The target is an alginate biosynthesis regulatory protein from Paenibacillus, possibly a single domain of it, with the sequence: MKAIVIDDENPALMQMQRLIHRDGRLEIAGAYTQAQDALDQWASCEADIVFLDIEMPGMNGLEAGKRLQQLDPDVHIVYVTAYNDHILASVHEGDVYLLKPVDPQRFQQTVTVLQRRIAHKKPN

The starting antibody Fv, numbered sequentially along each chain, is: VH: QVQLQESGPGLVKPSQTLSLTCSFSGFSLSTSGDDVGWIRQPSGKGLEWLAHIDYEGYAVYNPSLKSRLTISKDTSKNQVSLKITSVTAADTAVYFCARRLNKDSVIVSWGQGTLVTVSS VL: DIQMTQSTSSLSASVGDRVTITCRASQSISSLLNWYQQKPGKAVKLLIYWTNKLQSGVPSRFSGSGSGTDYTLTISSLQQEDFATYFCQQPSYVASTFGQGTKLEIK

Predicted complex (target, then binder):
């Protein structure tokens, strides 16, 4: 399974990559500080999962998530946020989120859920 | 004043294990934010990142070389070591130790480098 | 892996010239690009990080720009001490890669 990370703050981008790498179940296919770059490279990344920061200048994560889903309806998006109940209320039902600072146990549990969702999809 | 110094064997025969040590001062791997890593430069070629290790001892390796690399640290001695198994002539290079700031994704300090030649 | 290409391996210039060195990534790297200076007998130095941020102690004649796949290092008025090899780096967490370098020589 392949994942990309989108976060405009490099320390957060690096922290998420470290979590992904230490968990070991996902391959990092890309890391982007601008959502448009991830959208432009989407086909070449062949990614199943996107870890997506909500609060970004320019195109926020909720808009980026919608565009990614339009490009690939099978994409699994994990929204990452510093926490805000009002912002989280606009995340679609069935979407997954992680609160910053990201707890490694919560991260591991999230990947386990996503791994099961991807593995149980019918071939056709 | 941050300093990094590489030490290595100079000459290694094919199929042997290459061992390198980086001794550093002016910073410590006991705090978050700093990594120590290894980069090499074959003659007439570009730079190739090999590995880095963080303050918790967590190692990250270049995927194309991962099966042959082992990085380790001794925090009490301010040392980081790299081993490369089963060397060939393709491993002949200048080897650099480097201090990397993880949060900024930058190499802020490099050692002078040490030449290792693999020759039968 | 993201491959970094510096199409010019060697460049001749005179003191006072404006010099531009290019770096191309095989895919977009979101402006996460660093520039380093290498001189014989001296430690490699960081010049610029994140495309255009000048490292402390680096002269203001150095600047960087770019986005997507195309990046440049510019020296606005070349000085004698600037003759060196310059290389770019995309610093991804698990597969950081460097350009092969551009050697800047006295004309």
């Amino acid at each position: 399974m392949k994942a990309i990370v989108i976060d405009d703050e490099n320390p957060a981008l690096m922290q998420m990559q470290r979590l992904i790498h230490r968990d070991g179940r996902l391959e990092i296919a890309g890391a982007y500080t601008q959502a448009q770059d991830a959208l432009d490279q989407w086909a070449s990344c062949e990614a199943d999962i996107v870890f997506l920061d909500i609060e970004m200048p320019g195109m926020n994560g909720l808009e980026a998530g919608k565009r990614l889903q339009q490009l690939d309806p099978d994409v699994h998006i994990v929204y990452v946020t510093a926490y805000n109940d009002h912002i989280l209320a606009s995340v679609h039902e069935g979407d997954v989120y992680l609160l910053k600072p990201v707890d490694p146990q919560r991260f591991q549990q999230t990947v386990t859920v996503l791994q099961r969702r991807i593995a149980h999809k019918k071939p056709n | 004043q941050v300093q990094l110094q590489e030490s290595g064997p100079g000459l290694v025969k094919p199929s042997q294990t290459l061992s390198l040590t980086c001794s550093f001062s002016g910073f410590s791997l006991s705090t978050s934010g700093d990594d120590v890593g290894w980069i090499r430069q074959p003659s007439g070629k570009g730079l190739e990142w090999l590995a880095h290790i963080d303050y918790e001892g967590y190692a990250v390796y270049n995927p194309s070389l991962k099966s042959r690399l082992t990085i380790s640290k001794d925090t009490s001695k301010n040392q980081v070591s790299l081993k490369i198994t089963s060397v060939t002539a393709a491993d002949t290079a200048v080897y650099f130790c480097a201090r990397r700031l993880n949060k900024d994704s930058v190499i802020v300090s490099w050692g002078q480098g040490t030449l290792v030649t693999v020759s039968s | 892996d993201i491959q970094m290409t510096q199409s010019t391996s060697s460049l001749s210039a005179s003191v006072g010239d404006r010099v531009t060195i290019t770096c191309r990534a095989s895919q977009s790297i979101s402006s996460l690009l660093n520039w380093y200076q290498q001189k014989p007998g001296k430690a490699v130095k960081l010049l610029i990080y994140w495309t255009n941020k000048l490292q402390s102690g680096v002269p203001s004649r150095f600047s960087g720009s770019g986005s997507g796949t195309d990046y440049t290092l510019t020296i606005s008025s070349l000085q004698q001490e600037d003759f060196a090899t310059y290389f770019c780096q995309q610093p991804s967490y698990v597969a950081s890669t460097f350009g092969q370098g551009t050697k800047l020589e006295i004309k």

All structures and binding effects described here are predicted by computation rather than measured.

The first mutant combines light-chain L32M + V94P. In the starting design, which serves as the initial reference, L32 in CDR-L1 lies against target N10, and V94 in CDR-L3 against target H21. The verdict on the pair is improved predicted binding, and this mutant becomes the reference. M32 reaches target L13, M14 and A31, whereas P94 only grazes target H21. The flexible methionine may suit that nonpolar patch, although neither mutation is tested alone.

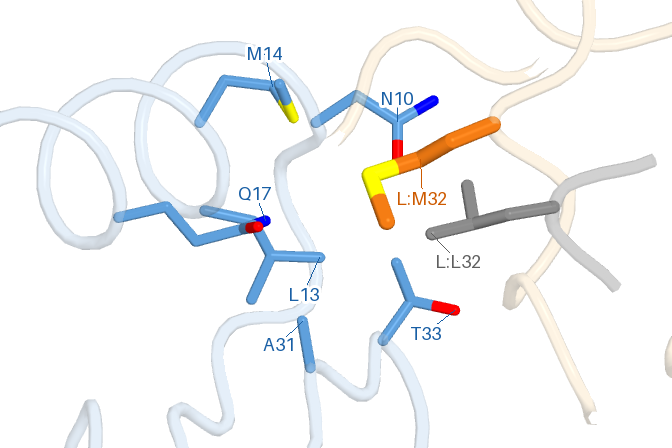
Light-chain L32M near target N10, L13, M14 and A31, with the old side chain in gray, the new one in orange and target residues in blue. Only one of the repeated predictions is pictured each time, with dashes for its possible hydrogen bonds; the discussion ignores those that don't recur across predictions.

Light-chain S28Y replaces a CDR-L1 serine that scarcely reaches target Q41. Its computed consequence for complex formation is a gain, and it is carried forward. Y28 rests against target Y32, D37 and Q41 and forms a hydrogen bond with D37. The larger side chain probably spans a gap that serine leaves open, supplying both a ring for packing and a well-placed hydroxyl.

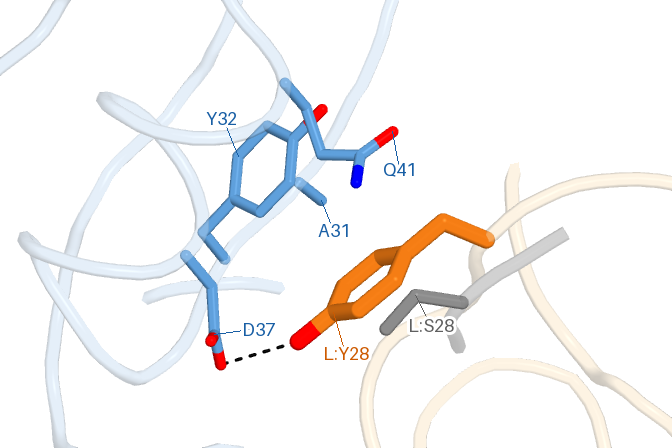
Light-chain S28Y beside target Y32, D37 and Q41.

The next mutant joins heavy-chain Y58T to light-chain S30V + Y93F + P94S. Heavy-chain Y58, in CDR-H2, lies against target R18 and R22 and hydrogen-bonds to H21 and the R22 backbone. In the light chain, Y93 of CDR-L3 contacts target M14, Q17, R18 and H21, while S30 brushes target L13 and A31, and P94 target H21. What these mutations do is sharply reduce predicted binding, so the reference stands. No reliable bound arrangement emerges. Altering two well-engaged tyrosines is a plausible cause, but the individual effects cannot be separated.

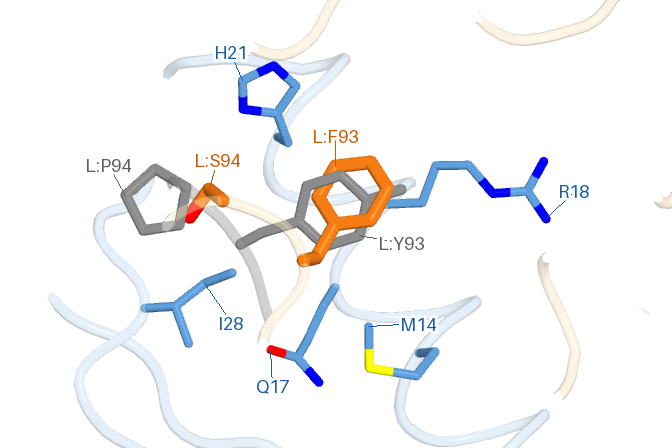
Light-chain Y93F + P94S with target M14, Q17, R18, H21 and I28.

Light-chain W50S + Y93T replaces the CDR-L2 tryptophan that covers target N10 and P11, together with the tyrosine lying along the target helix from M14 to H21. The verdict is greatly reduced binding in the prediction, and both mutations are dropped. The antibody cannot be placed on the target with confidence. Two small polar side chains presumably cannot fill the space left by the aromatic rings.

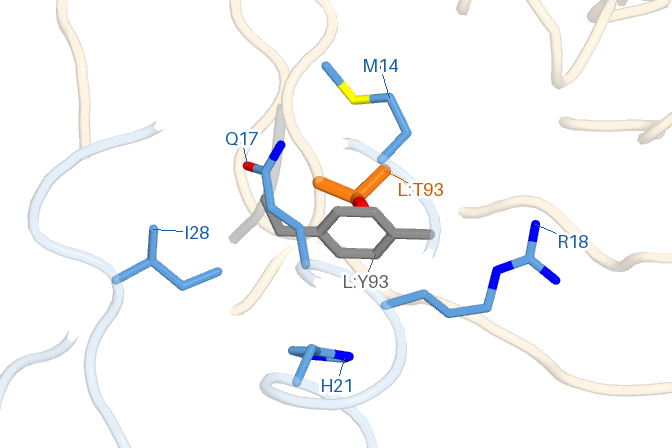
Light-chain Y93T facing target M14, Q17, R18 and H21.

Light-chain W50L changes only the residue over target N10 and P11. The modelled consequence for complex formation is a loss, and tryptophan stays. Leucine keeps the contact with target N10 but gives up P11, and new contacts from light-chain S30 to target A31 and Y32 do not compensate. A broad ring, a common partner for proline, seems to serve better here than a branched aliphatic group.

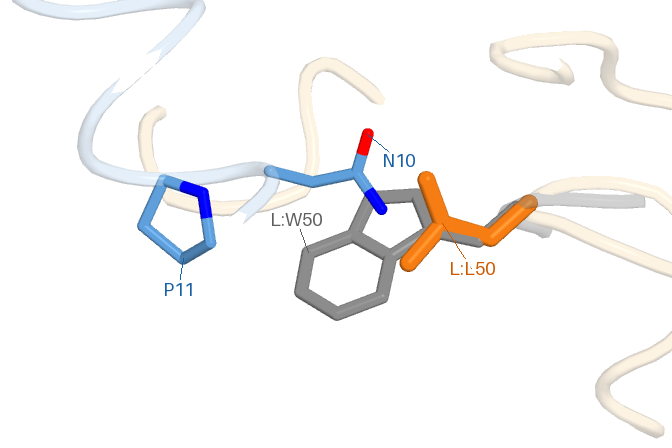
Light-chain W50L beside target N10 and P11.

Light-chain S92N + Y93N alters neighbouring CDR-L3 residues: S92 makes only glancing contact with target M14 and Q17, while Y93 lies against both, as well as R18 and H21. What the pair does is weaken predicted binding severely, leaving the reference unchanged. There is no dependable structure of the complex to inspect. Loss of the tyrosine ring is the likelier explanation, though N92 may contribute.

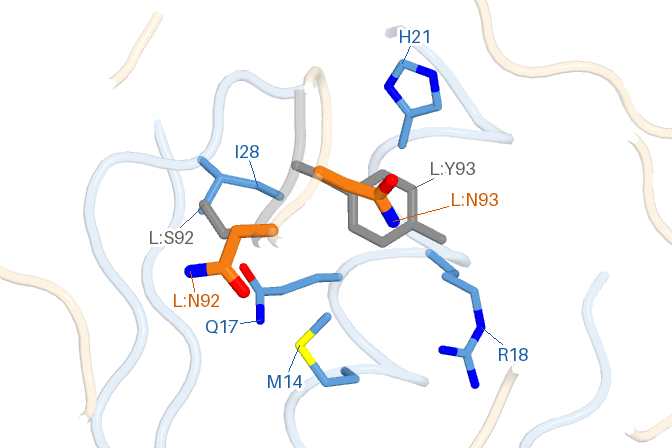
Light-chain S92N + Y93N with target M14, Q17, R18 and H21.

Light-chain P94Y puts an aromatic side chain where proline just brushes target H21. The computed verdict is reduced binding, so proline is retained. Y94 does gain contacts, lying against target H21 and I28 and hydrogen-bonding to the I28 backbone. However, the antibody shifts, and packing is lost between light-chain Y93 and target M14, light-chain M32 and target N10, and heavy-chain Y58 and target R18. Accommodating the ring appears to cost more elsewhere than it returns locally.

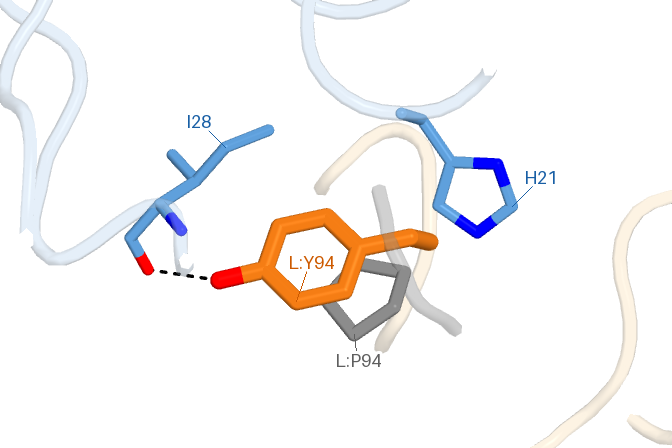
Light-chain P94Y near target H21 and I28.

Heavy-chain Y58W exchanges the tyrosine that rests on target R18 and R22 and hydrogen-bonds to H21 and the R22 backbone. For predicted complex formation it makes essentially no difference, and the reference keeps Y58. Tryptophan lies against all three target residues without those hydrogen bonds. Either the bonds contribute little, or the wider aromatic surface makes up for them.

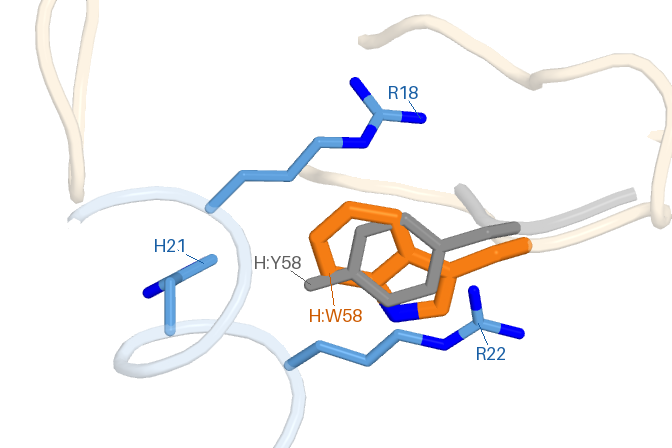
Heavy-chain Y58W with target R18, H21 and R22.

Heavy-chain Y58D places a short acidic side chain at the same site, where tyrosine engages target R18, H21 and R22. What this does is lower the expected affinity, and it is not adopted. D58 forms a salt bridge with target R22 but no longer engages R18 or H21. Taken with the tryptophan result, this suggests that broad coverage matters more at this position than a complementary charge.

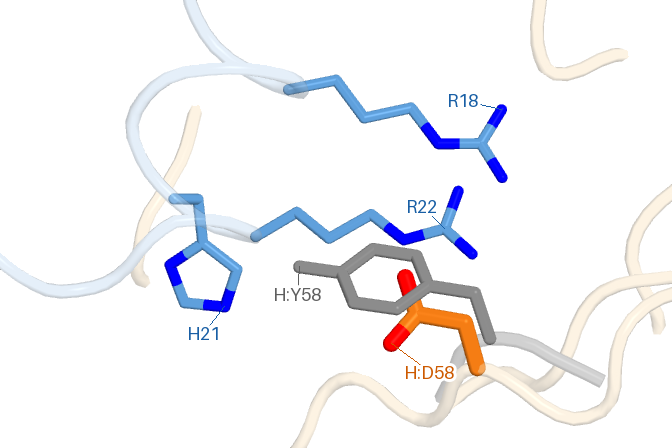
Heavy-chain Y58D with target R18, H21 and R22.

In heavy-chain V60Q + light-chain W50L, the valine being replaced in CDR-H2 touches target H21, and the tryptophan covers target N10 and P11. The verdict is weaker predicted binding, and the reference is kept. Q60 still meets target H21, while L50 again contacts N10 without P11. Since W50L is unfavorable alone, it could account for the result, leaving the effect of V60Q uncertain.

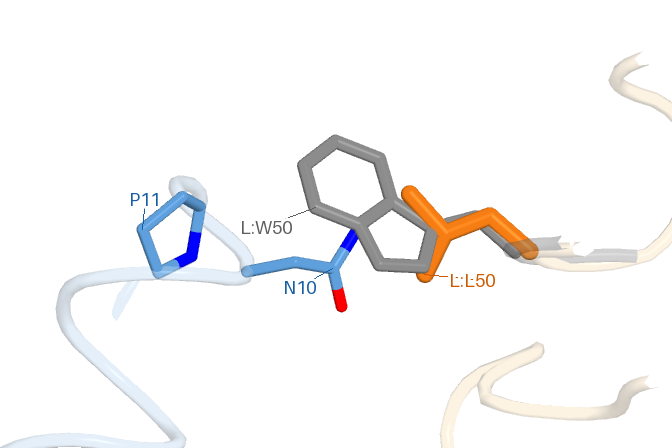
Light-chain W50L in the double mutant, with target N10 and P11.

Light-chain Y93E changes only the tyrosine that spans target M14, Q17, R18 and H21. Its consequence for complex formation is a large computed loss, so Y93 remains. No credible binding geometry is found, even though glutamate could in principle pair with target R18. This mutant isolates the importance of position 93 and suggests that a flexible, charged group cannot replace the tyrosine's fit against the helix.

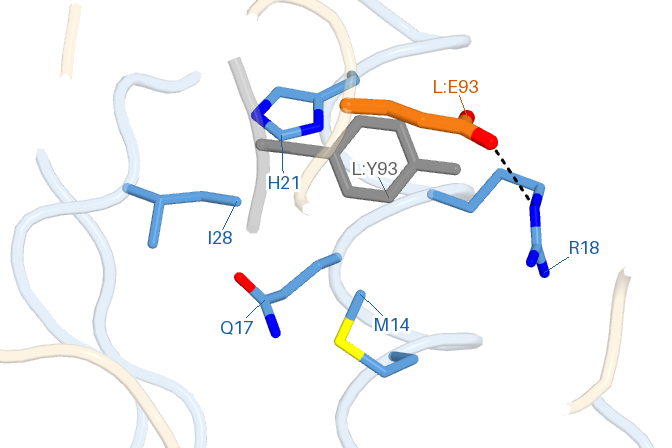
Light-chain Y93E facing target M14, Q17, R18 and H21.

Heavy-chain D54E + E56D + N102R is next combined with light-chain S31N. In CDR-H2, D54 forms a salt bridge with target R18, and E56 with both R18 and R22. N102 in CDR-H3 only skims target R18, and light-chain S31 has no persistent partner. What the combination does is strengthen predicted binding, and all four mutations enter the reference. Heavy-chain E54 now bridges both target arginines, D56 pairs with target R22, and light-chain N31 gains a hydrogen bond to target N10. Heavy-chain R102 lies against target R18 despite their like charges, perhaps tolerated because acidic residues are nearby. The new hydrogen bond and added packing may both help, but no single mutation can be credited.

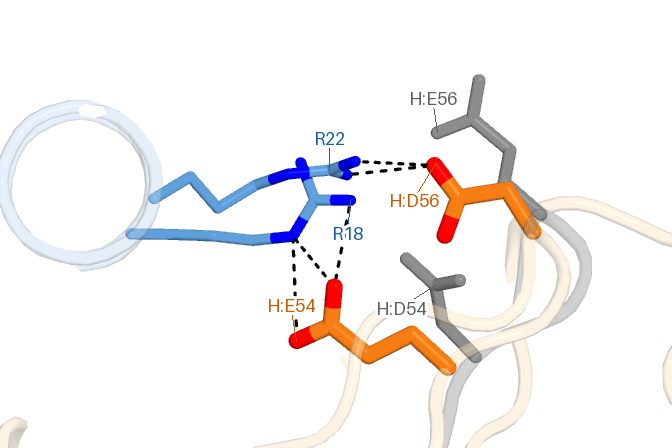
Heavy-chain D54E + E56D opposite target R18 and R22.

Heavy-chain D56E + light-chain Y28S restores two starting residues. In the reference, D56 pairs with target R22, while Y28 contacts target Y32 and hydrogen-bonds to D37. The verdict is much weaker modelled binding, and neither reversion is kept. E56 pairs with target R18 instead, and S28 only just reaches target Q41. Light-chain M32 and W50 also lose their contacts with target N10 and P11, respectively. The earlier gain from S28Y implicates the missing tyrosine, although the altered salt bridge may add to the loss.

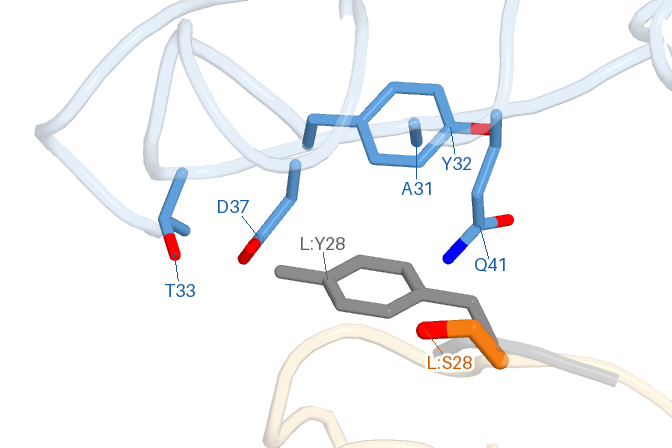
Light-chain Y28S beside target Y32, D37 and Q41.

Heavy-chain E54D shortens the side chain that lies along target R18 and bridges it and R22. The predicted consequence for complex formation is no appreciable difference, and E54 stays. D54 keeps only the salt bridge to target R18. Either acid therefore seems sufficient, and the gain from the four mutations adopted together probably owes more to the other three.

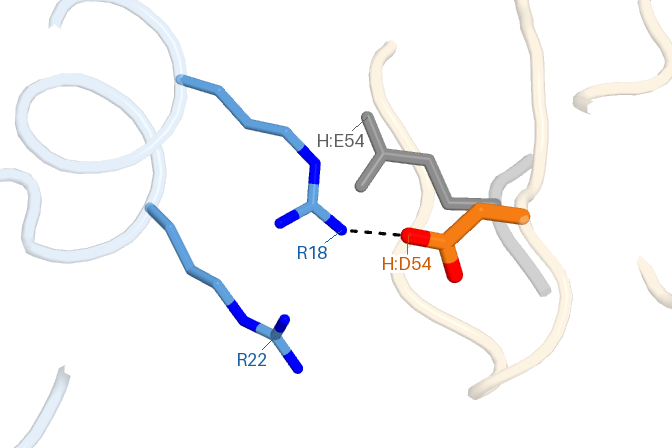
Heavy-chain E54D opposite target R18 and R22.

Heavy-chain D56W + light-chain W50F replaces the aspartate paired with target R22 and the tryptophan over target N10 and P11. What this pair does is greatly reduce expected binding, and the reference is unchanged. W56 finds no stable contact with the target, whereas F50 still covers target N10 and P11. Heavy-chain E54 also loses its packing against target R18, and Y58 its hydrogen bond to the target H21 backbone. These changes point to the lost salt bridge and a disturbed CDR-H2, though a cost from the smaller ring at light-chain position 50 cannot be excluded.

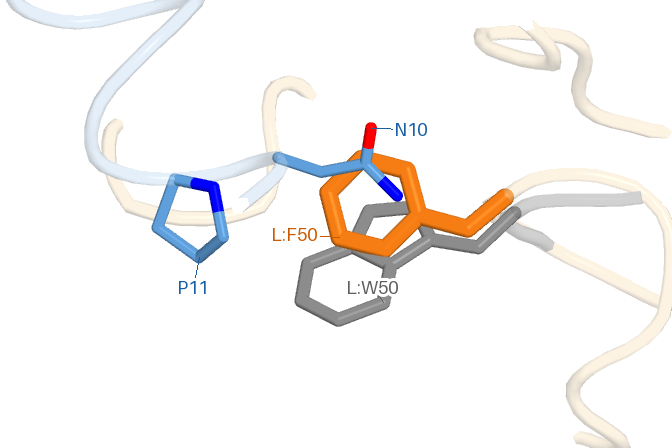
Light-chain W50F beside target N10 and P11.

The best design overall thus carries heavy-chain D54E + E56D + N102R and light-chain S28Y + S31N + L32M + V94P. It is predicted to bind far better than the starting design, with moderate confidence in the modelled interface.

Its sequence is: VH: QVQLQESGPGLVKPSQTLSLTCSFSGFSLSTSGDDVGWIRQPSGKGLEWLAHIEYDGYAVYNPSLKSRLTISKDTSKNQVSLKITSVTAADTAVYFCARRLRKDSVIVSWGQGTLVTVSS VL: DIQMTQSTSSLSASVGDRVTITCRASQYISNMLNWYQQKPGKAVKLLIYWTNKLQSGVPSRFSGSGSGTDYTLTISSLQQEDFATYFCQQPSYPASTFGQGTKLEIK

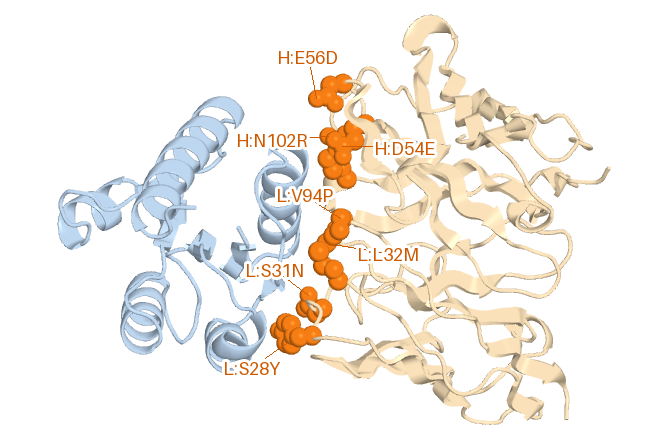
The whole final complex, with the target in pale blue, the antibody in pale orange and the side chains that differ from the start as orange spheres.

Against this target, the predictions favor aromatic packing combined with acidic partners for the arginines. In the light chain, they favor tyrosine at 93 along the target helix from M14 to H21, tryptophan at 50 over target N10 and P11, and tyrosine at 28 against target Y32 and D37. In the heavy chain, position 58 suits either tyrosine or tryptophan across target H21 and R22, position 54 suits either acid opposite target R18, and position 56 probably prefers an acid facing target R22. Light-chain N31 and M32 add contacts around target N10 and M14, but are supported only as parts of combinations. The predictions argue against bulk at light-chain position 94, which appears to displace the antibody, and against trading the interface aromatics for smaller aliphatic, polar or charged residues, even where a new salt bridge is available.